# Fitting a nanobody to TnpV

The target is the TnpV protein from Erysipelotrichaceae: MTTSYERIGDYNIPVLRLKEQNEYELGFFGRRYKDYLKEKHKIFYYNLLTKQELFLQIKLVEEEANKLYEIMIESFKKQANVDEKLKADDPIMWVKLVNNIKNRAREIVLDQVIYH

The starting nanobody is: QVQLVESGGGSVQAGGSLRLSCAASGTTLSDLVAGWFRQAPGKEREGVAALYSKYNIAYYADSVKGRFTVSLDNAKNTVYLQMNSLKPEDTALYYCAAAQRHFGFFSYYRRYYYWGQGTQVTVSA

The predicted pose of the binder on its target:
């Protein structure tokens, strides 16, 4: 299922050492994914847990989600002409549009990366 | 059965252009995330472009931004990769790929579900 386990030694030794602090190292998408796995993919969840691979799997998914999130925000900003000129000209509108873009991107990343 | 068939590869001099096509059967590409990957000799397969049709978002690897454009023709059920200002570094076997919603453009362990057989692009200096 997760070939990333065989790549742990290649991937990042410092990340592996930080995994002992598990729950406090997860961001928004990682926590949502962990909860989703425990609820909807219980066998997979406990298989990873017993192999001590759960946190690494969750961090890899969180990394994918965070990268996609940033890319979608950039794309939506370009599509909506939300830029530095708008920020200078109408900062209240700029904030409203950025918040809407962030909310939209978050929902898409949840659907595309997290909720499987 | 889902099939993806690439075409449009060939040889071109640096600075030239090519347009790759990926015709799909057995599925509707506008319902999927479709994209392009490439593999140069001795290198790992890397993502080039992805099209999230449901959200009208196109995404590109940094190395091809501004030069490549991905698009979809719904009527022909075909995704395209327009490649402009080609460089010798773009030489690779190009693969069309599609996934329902699980994919890893940035991670090897999350893979696209459907793959074409590839079409060769060669860019000479």
């Amino acid at each position: 299922m997760t070939t990333s386990y065989e790549r742990i030694g290649d991937y990042n030794i410092p990340v592996l050492r930080l995994k002992e602090q598990n729950e406090y190292e997860l961001g928004f998408f990682g926590r949502r994914y962990k909860d989703y796995l425990k609820e909807k993919h219980k066998i997979f969840y406990y298989n990873l847990l017993t192999k001590q691979e759960l946190f690494l799997q969750i961090k890899l998914v969180e990394e994918e989600a965070n990268k996609l999130y940033e890319i979608m925000i950039e794309s939506f900003k370009k599509q909506a002409n939300v830029d530095e000129k708008l920020k200078a000209d109408d900062p209240i509108m700029w904030v409203k549009l950025v918040n809407n873009i962030k909310n939209r991107a978050r929902e898409i990343v949840l659907d595309q990366v997290i909720y499987h | 059965q889902v099939q993806l068939v690439e075409s449009g590869g060939g040889s071109v001099q640096a600075g030239g252009s090519l347009r790759l096509s990926c015709a799909a059967s057995g599925t509707t590409l506008s319902d999927l995330v479709a994209g392009w990957f490439r593999q140069a000799p001795g290198k790992e397969r890397e993502g080039v472009a992805a099209l999230y049709s449901k959200y009208n978002i196109a995404y590109y690897a940094d190395s091809v931004k501004g030069r490549f454009t991905v698009s979809l023709d719904n009527a022909k059920n075909t995704v395209y990769l327009q490649m402009n200002s080609l460089k010798p570094e773009d030489t690779a076997l190009y693969y069309c790929a599609a996934a329902q919603r699980h994919f890893g453009f940035f991670s090897y362990y999350r893979r696209y579900y459907y793959w074409g057989q590839g079409t060769q692009v060669t860019v000479s200096a």

The site is largely helical. At the start, the binder's CDR2 loop covers a mostly nonpolar patch that includes target L68, I71, M72 and F76, while CDR3 reaches target E64, Q112 and H116.

All structures and binding effects here are model predictions, and experiments might show otherwise. Each trial changes the template, meaning the best design so far. Residues are numbered sequentially along each chain, not by an antibody scheme, and belong to the binder unless marked as the target's.

## Trial 1

Problem: Y59 rests on target I71, and Y109 on target V61. What do Y59K and Y109L do?

Solution: The pair ranks far worse, with no reliable binding pose. Both aromatic rings disappear, and either loss could be responsible.

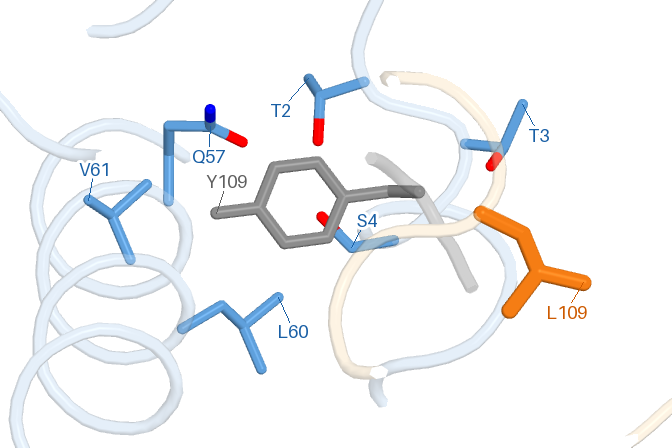
Y109L overlaid on the earlier pose near target L60 and V61, with the old side chain gray, the new orange and target residues blue. Only one of the repeated predictions is pictured each time, with dashes for its possible hydrogen bonds; the description keeps to bonds found in a majority of the models.

## Trial 2

Problem: The backbone of F105 hydrogen-bonds to target E64, while Y108 has no stable contact. How do F105M and Y108D fare?

Solution: The calculation strongly disfavors them and cannot place the binder confidently. Flexible methionine may be a poor substitute for a ring, or the added charge may be unwelcome.

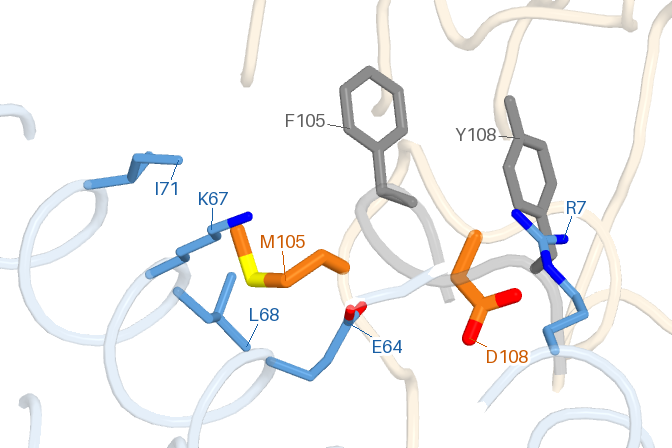
F105M and Y108D overlaid on the earlier pose, with target E64, K67 and I71.

## Trial 3

Problem: Y52 lies against target L68 and M72, and F105 bonds to target E64. What about Y52P with F105L?

Solution: This is expected to be a much weaker binder, and its pose is uncertain. Proline could distort CDR2, though the leucine may also contribute.

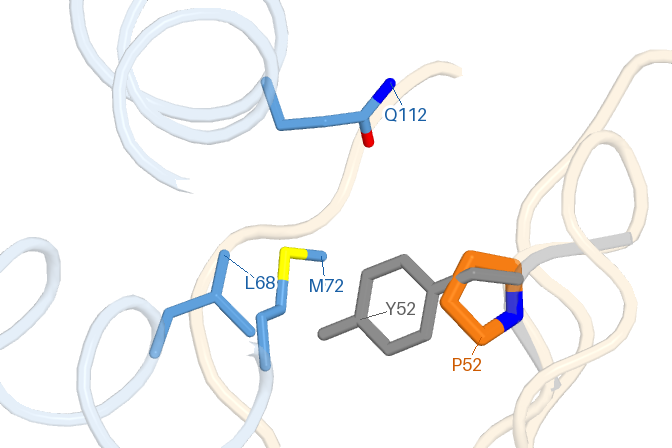
Y52P overlaid on the earlier pose beside target L68 and M72.

## Trial 4

Problem: What happens with F105P alone, at that backbone bond to target E64?

Solution: It ranks worse, and no dependable pose emerges. Proline lacks both an aromatic ring and a backbone NH, and this position may need either or both.

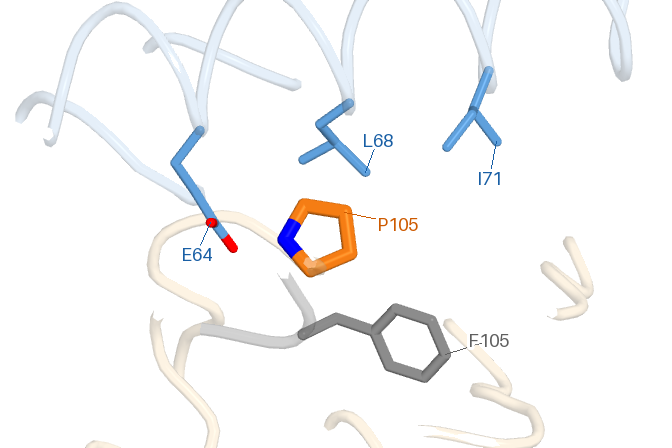
F105P overlaid on the earlier pose near target E64, L68 and I71.

## Trial 5

Problem: Y55 leans on target I108 and Q112. What does Y55L do?

Solution: This single change is predicted to destabilize the complex severely, leaving the pose unresolved. Leucine is hydrophobic too, so tyrosine's reach or flat shape probably matters.

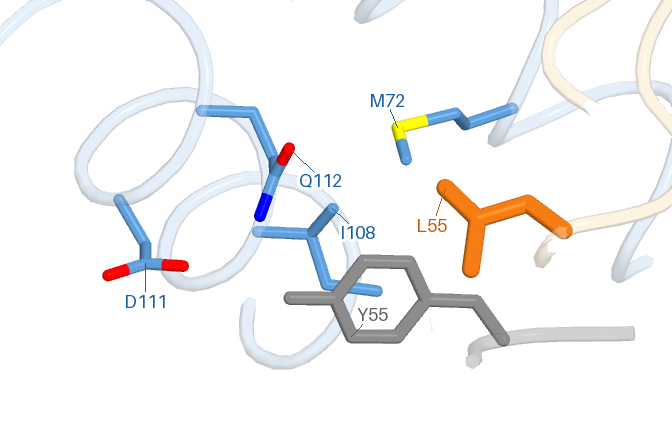
Y55L with target I108 and Q112.

## Trial 6

Problem: N56 makes a backbone hydrogen bond to target Q79, and R110 grazes target H116. What follows from N56D and R110N?

Solution: The predicted effect is positive, and both changes enter the template. D56 keeps the backbone bond, while N110 has no lasting contact. These contacts don't explain the gain.

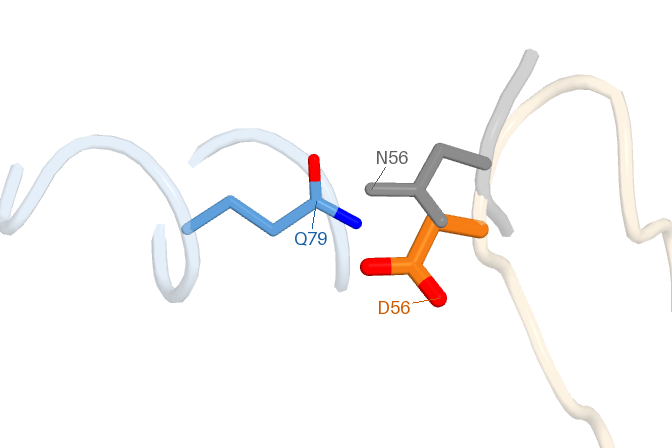
N56D beside target Q79.

## Trial 7

Problem: F105 still bonds to target E64, and Y109 now sits against target F44. How do F105Q and Y109W compare?

Solution: They rank much worse, with no trustworthy pose. Glutamine may be too polar for its surroundings, or tryptophan too bulky.

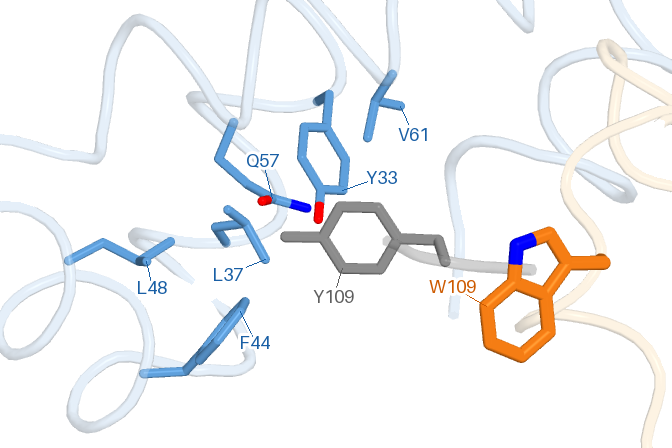
Y109W overlaid on the earlier pose near target F44 and V61.

## Trial 8

Problem: Y59 touches target K67 and I71. R101 forms a salt bridge and a hydrogen bond with target D111, and touches target H116. What do Y59H and R101Y bring?

Solution: The ranking is essentially unchanged, so the template stays. H59 retains target I71, Y101 meets target Q112 and H116, and S107 gains a hydrogen bond to target E64. These contacts may offset the lost salt bridge.

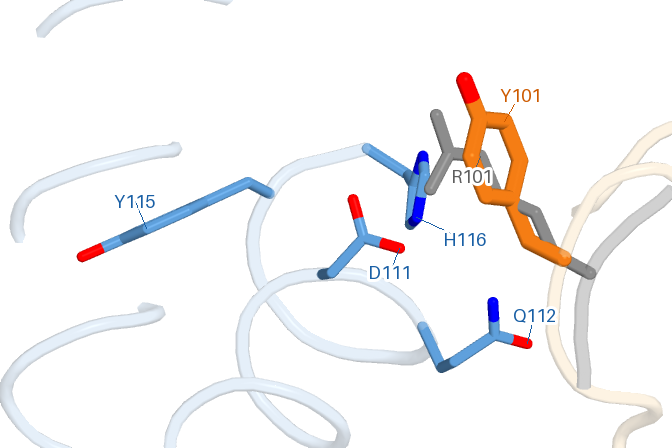
R101Y with target D111, Q112 and H116.

## Trial 9

Problem: G104 brushes target E64, and Y109 contacts target F44. What is the effect of G104E with Y109L?

Solution: The predicted effect is strongly negative, and the pose is uncertain. The new glutamate could repel target E64, but Y109L also appeared in the poorly ranked trial 1.

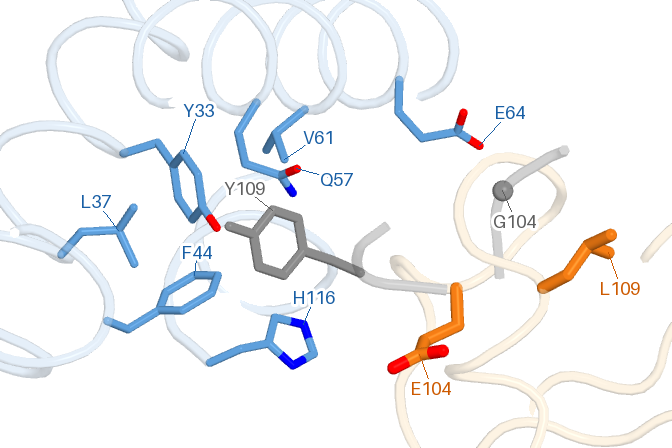
G104E and Y109L overlaid on the earlier pose, with target F44, V61 and E64.

## Trial 10

Problem: I57 nestles against target M72, S75 and F76, while F105 bonds to target E64. What about I57D and F105H?

Solution: The calculation heavily disfavors the pair and finds no convincing pose. Burying a charge against methionine and phenylalanine is likely costly, although the histidine may share the blame.

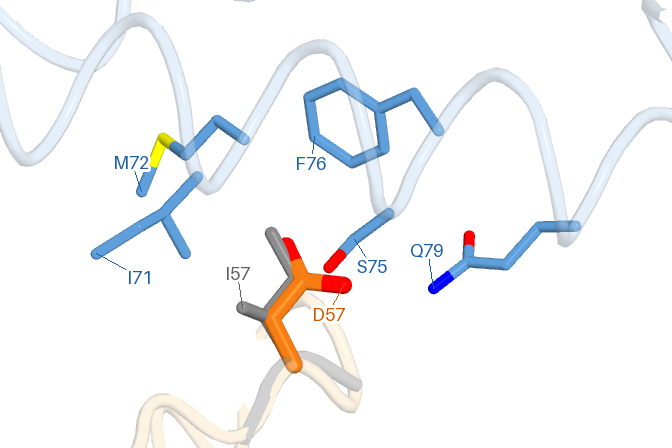
I57D overlaid on the earlier pose near target M72, S75 and F76.

## Trial 11

Problem: How does I57V fare in that same spot, against target M72, S75 and F76?

Solution: It ranks better and becomes the template. Valine keeps those partners, and F105 gains contact with target E64, K67 and L68. A slightly smaller nonpolar side chain may let the binder settle more snugly.

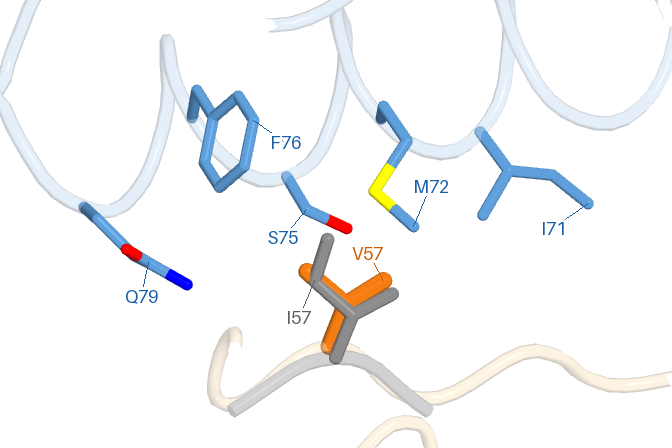
I57V with target M72, S75 and F76.

## Trial 12

Problem: V33 in CDR1 skims target Q112, and R101 now rests on target Q112 and H116. What do V33I and R101G do?

Solution: The variant is expected to be a weaker binder. I33 and G101 make only glancing contact, and F105 loses target K67, L68 and I71. Removing the long side chain at 101 plausibly loosens CDR3, though V33I is not tested separately.

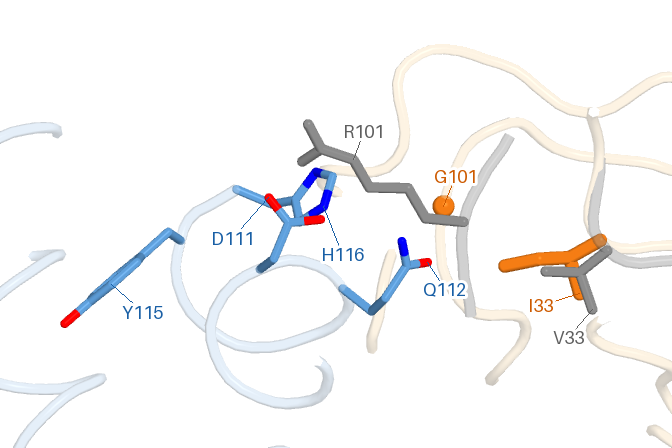
R101G and V33I, with target Q112 and H116.

## Trial 13

Problem: Y108 now touches target L60 and hydrogen-bonds to target E63, while Y109 touches target V61 and E64. What follows from Y108D and Y109E?

Solution: They are predicted to destabilize the complex greatly. The pose shifts, neither acid holds a contact, and H102 loses target E64, L68 and V113. Repulsion from the target's glutamates is a likely factor.

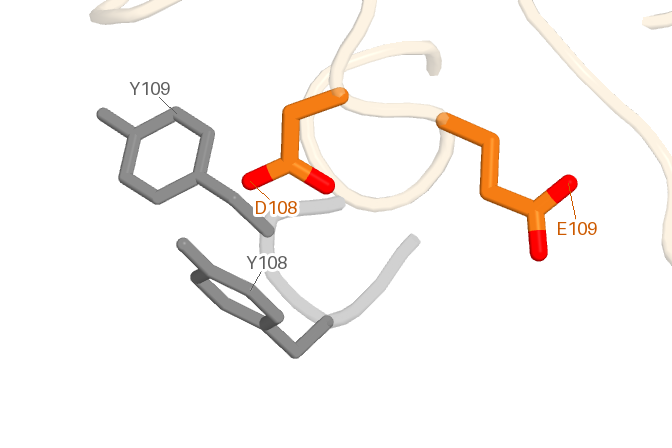
Y108D and Y109E, with the old binder overlaid on the new pose and no target residue close enough to draw.

## Trial 14

Problem: Y59 contacts target I71, and Y108 contacts target L60 and E63. What happens when Y59F and Y108F remove their hydroxyls?

Solution: The design ranks worse. F59 keeps target I71, but F108 loses its partners. F106 picks up target K67, while F105 loses its packing with target E64, K67 and L68. The hydroxyl bond to target E63 may have steadied CDR3.

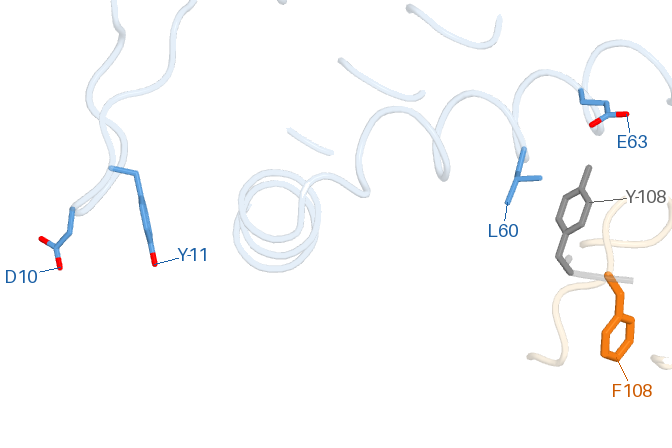
Y108F near target L60 and E63.

## Trial 15

Problem: R101 lies against target Q112 and H116, and F103 only just reaches target E64. How do R101K and F103P fare?

Solution: The calculation favors them, and both join the template. K101 keeps those partners, adds a salt bridge to target D111, and hydrogen-bonds to the backbone of target D111 and Y115. Y59 gains a hydrogen bond to target K67, while F106 loses target E63 and E64. The lysine's bonds may explain the gain, but P103, with no persistent contact, could help by stiffening the loop.

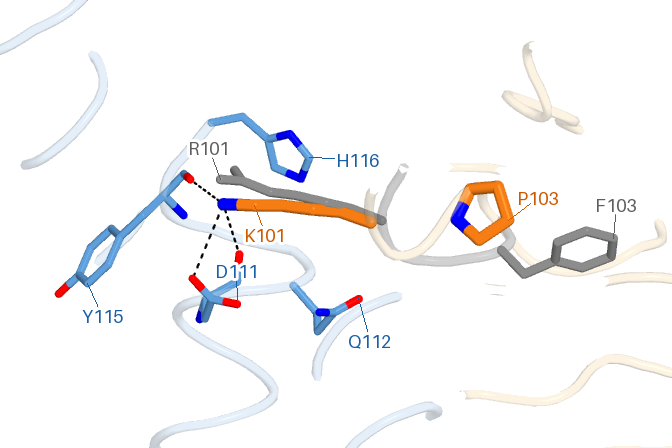
R101K and F103P, with target D111, Q112, Y115 and H116.

## Trial 16

Problem: H102 hydrogen-bonds to target E64 and Q112, and fits against target L68 and V113. What does H102W do?

Solution: The predicted effect is sharply negative. W102 keeps target E64 and L68 but loses target Q112 and V113. Despite new CDR2 contacts, Y52 leaves target L68 and K101 loses its salt bridge. Tryptophan seems too large for this space.

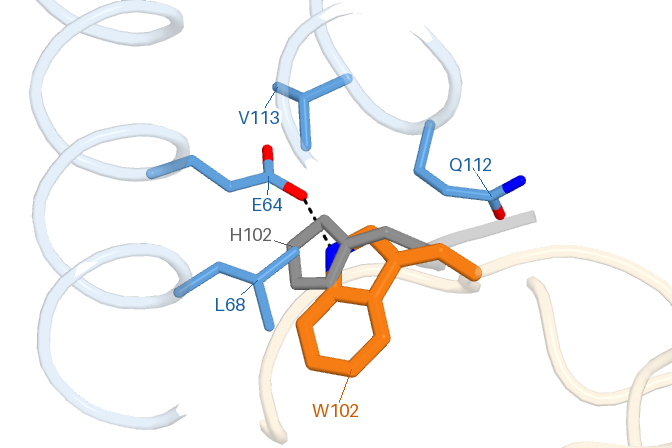
H102W among target E64, L68, Q112 and V113.

## Trial 17

Problem: Y52 covers target L68 and M72, and K101 pairs with target D111. What about Y52D and K101R?

Solution: This ranks far worse and yields no reliable pose. Earlier templates tolerated arginine at 101, so suspicion falls on the aspartate facing a nonpolar patch.

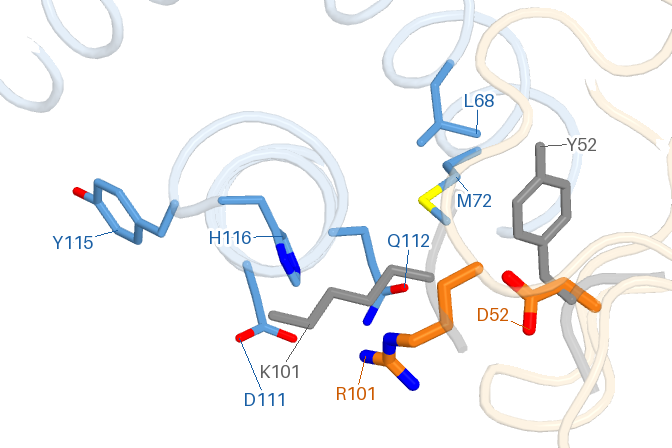
K101R and Y52D, with target L68, M72 and D111.

## Trial 18

Problem: Y52 contacts target L68 and M72, while Y55 touches target F76 and I108 and makes a backbone bond to target Q79. What do Y52Q and Y55F do?

Solution: A much weaker binder is expected. F55 keeps its partners and adds target M72 and Q112, but Q52 trades its nonpolar contacts for a hydrogen bond to target Q112. Although other hydrogen bonds form, V57 loses target S75 and F76, and Y59 loses its bond to target K67. The missing ring at 52 is the likelier cause.

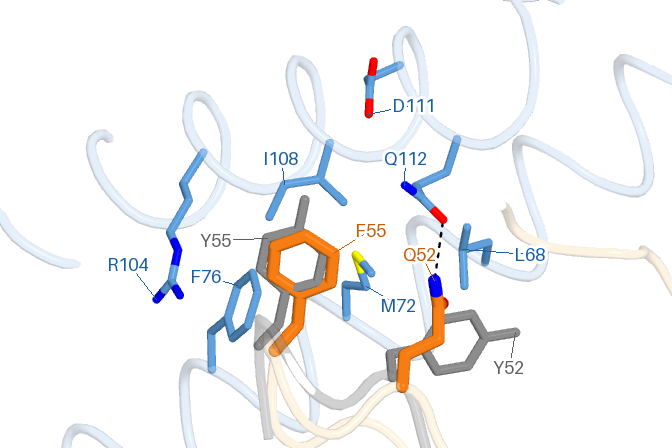
Y55F and Y52Q, with target L68, M72, F76 and Q112.

## What this target wants

The best design comes from trial 15 and carries N56D, I57V, R101K, F103P and R110N. It ranks far better than the start, with a confidently predicted interface.

Its sequence is: QVQLVESGGGSVQAGGSLRLSCAASGTTLSDLVAGWFRQAPGKEREGVAALYSKYDVAYYADSVKGRFTVSLDNAKNTVYLQMNSLKPEDTALYYCAAAQKHPGFFSYYNRYYYWGQGTQVTVSA

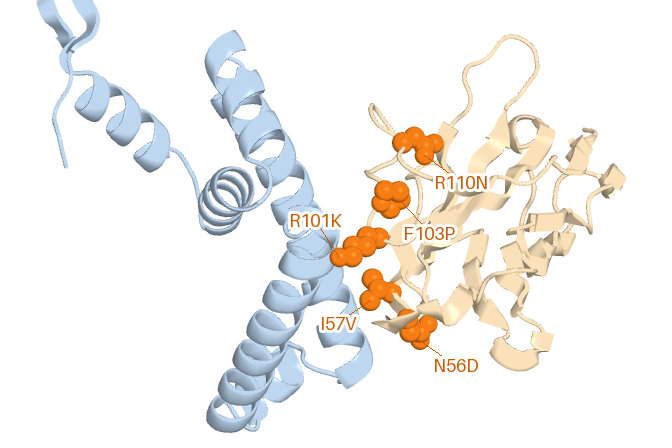
The final complex, with the target pale blue, the binder pale orange and changed side chains as orange spheres.

In CDR2, the predictions favor aromatic rings at 52 and 55, over target L68, M72, F76 and I108, and a small nonpolar valine at 57. The backbones of Y55 and D56 hold target Q79, while Y59 spans target K67 and I71.

In CDR3, they favor lysine at 101 beside target D111, alongside proline at 103. Histidine at 102 links target E64 and Q112, and phenylalanine at 105 lies across target K67, L68 and I71, its backbone bonded to target E64.

The calculations argue against extra bulk at 102, leucine at 55, polar residues facing the nonpolar patch, and acids near target E63 and E64. Every variant that replaces Y52, F105, Y108 or Y109 ranks lower, although nearly all carry a second change.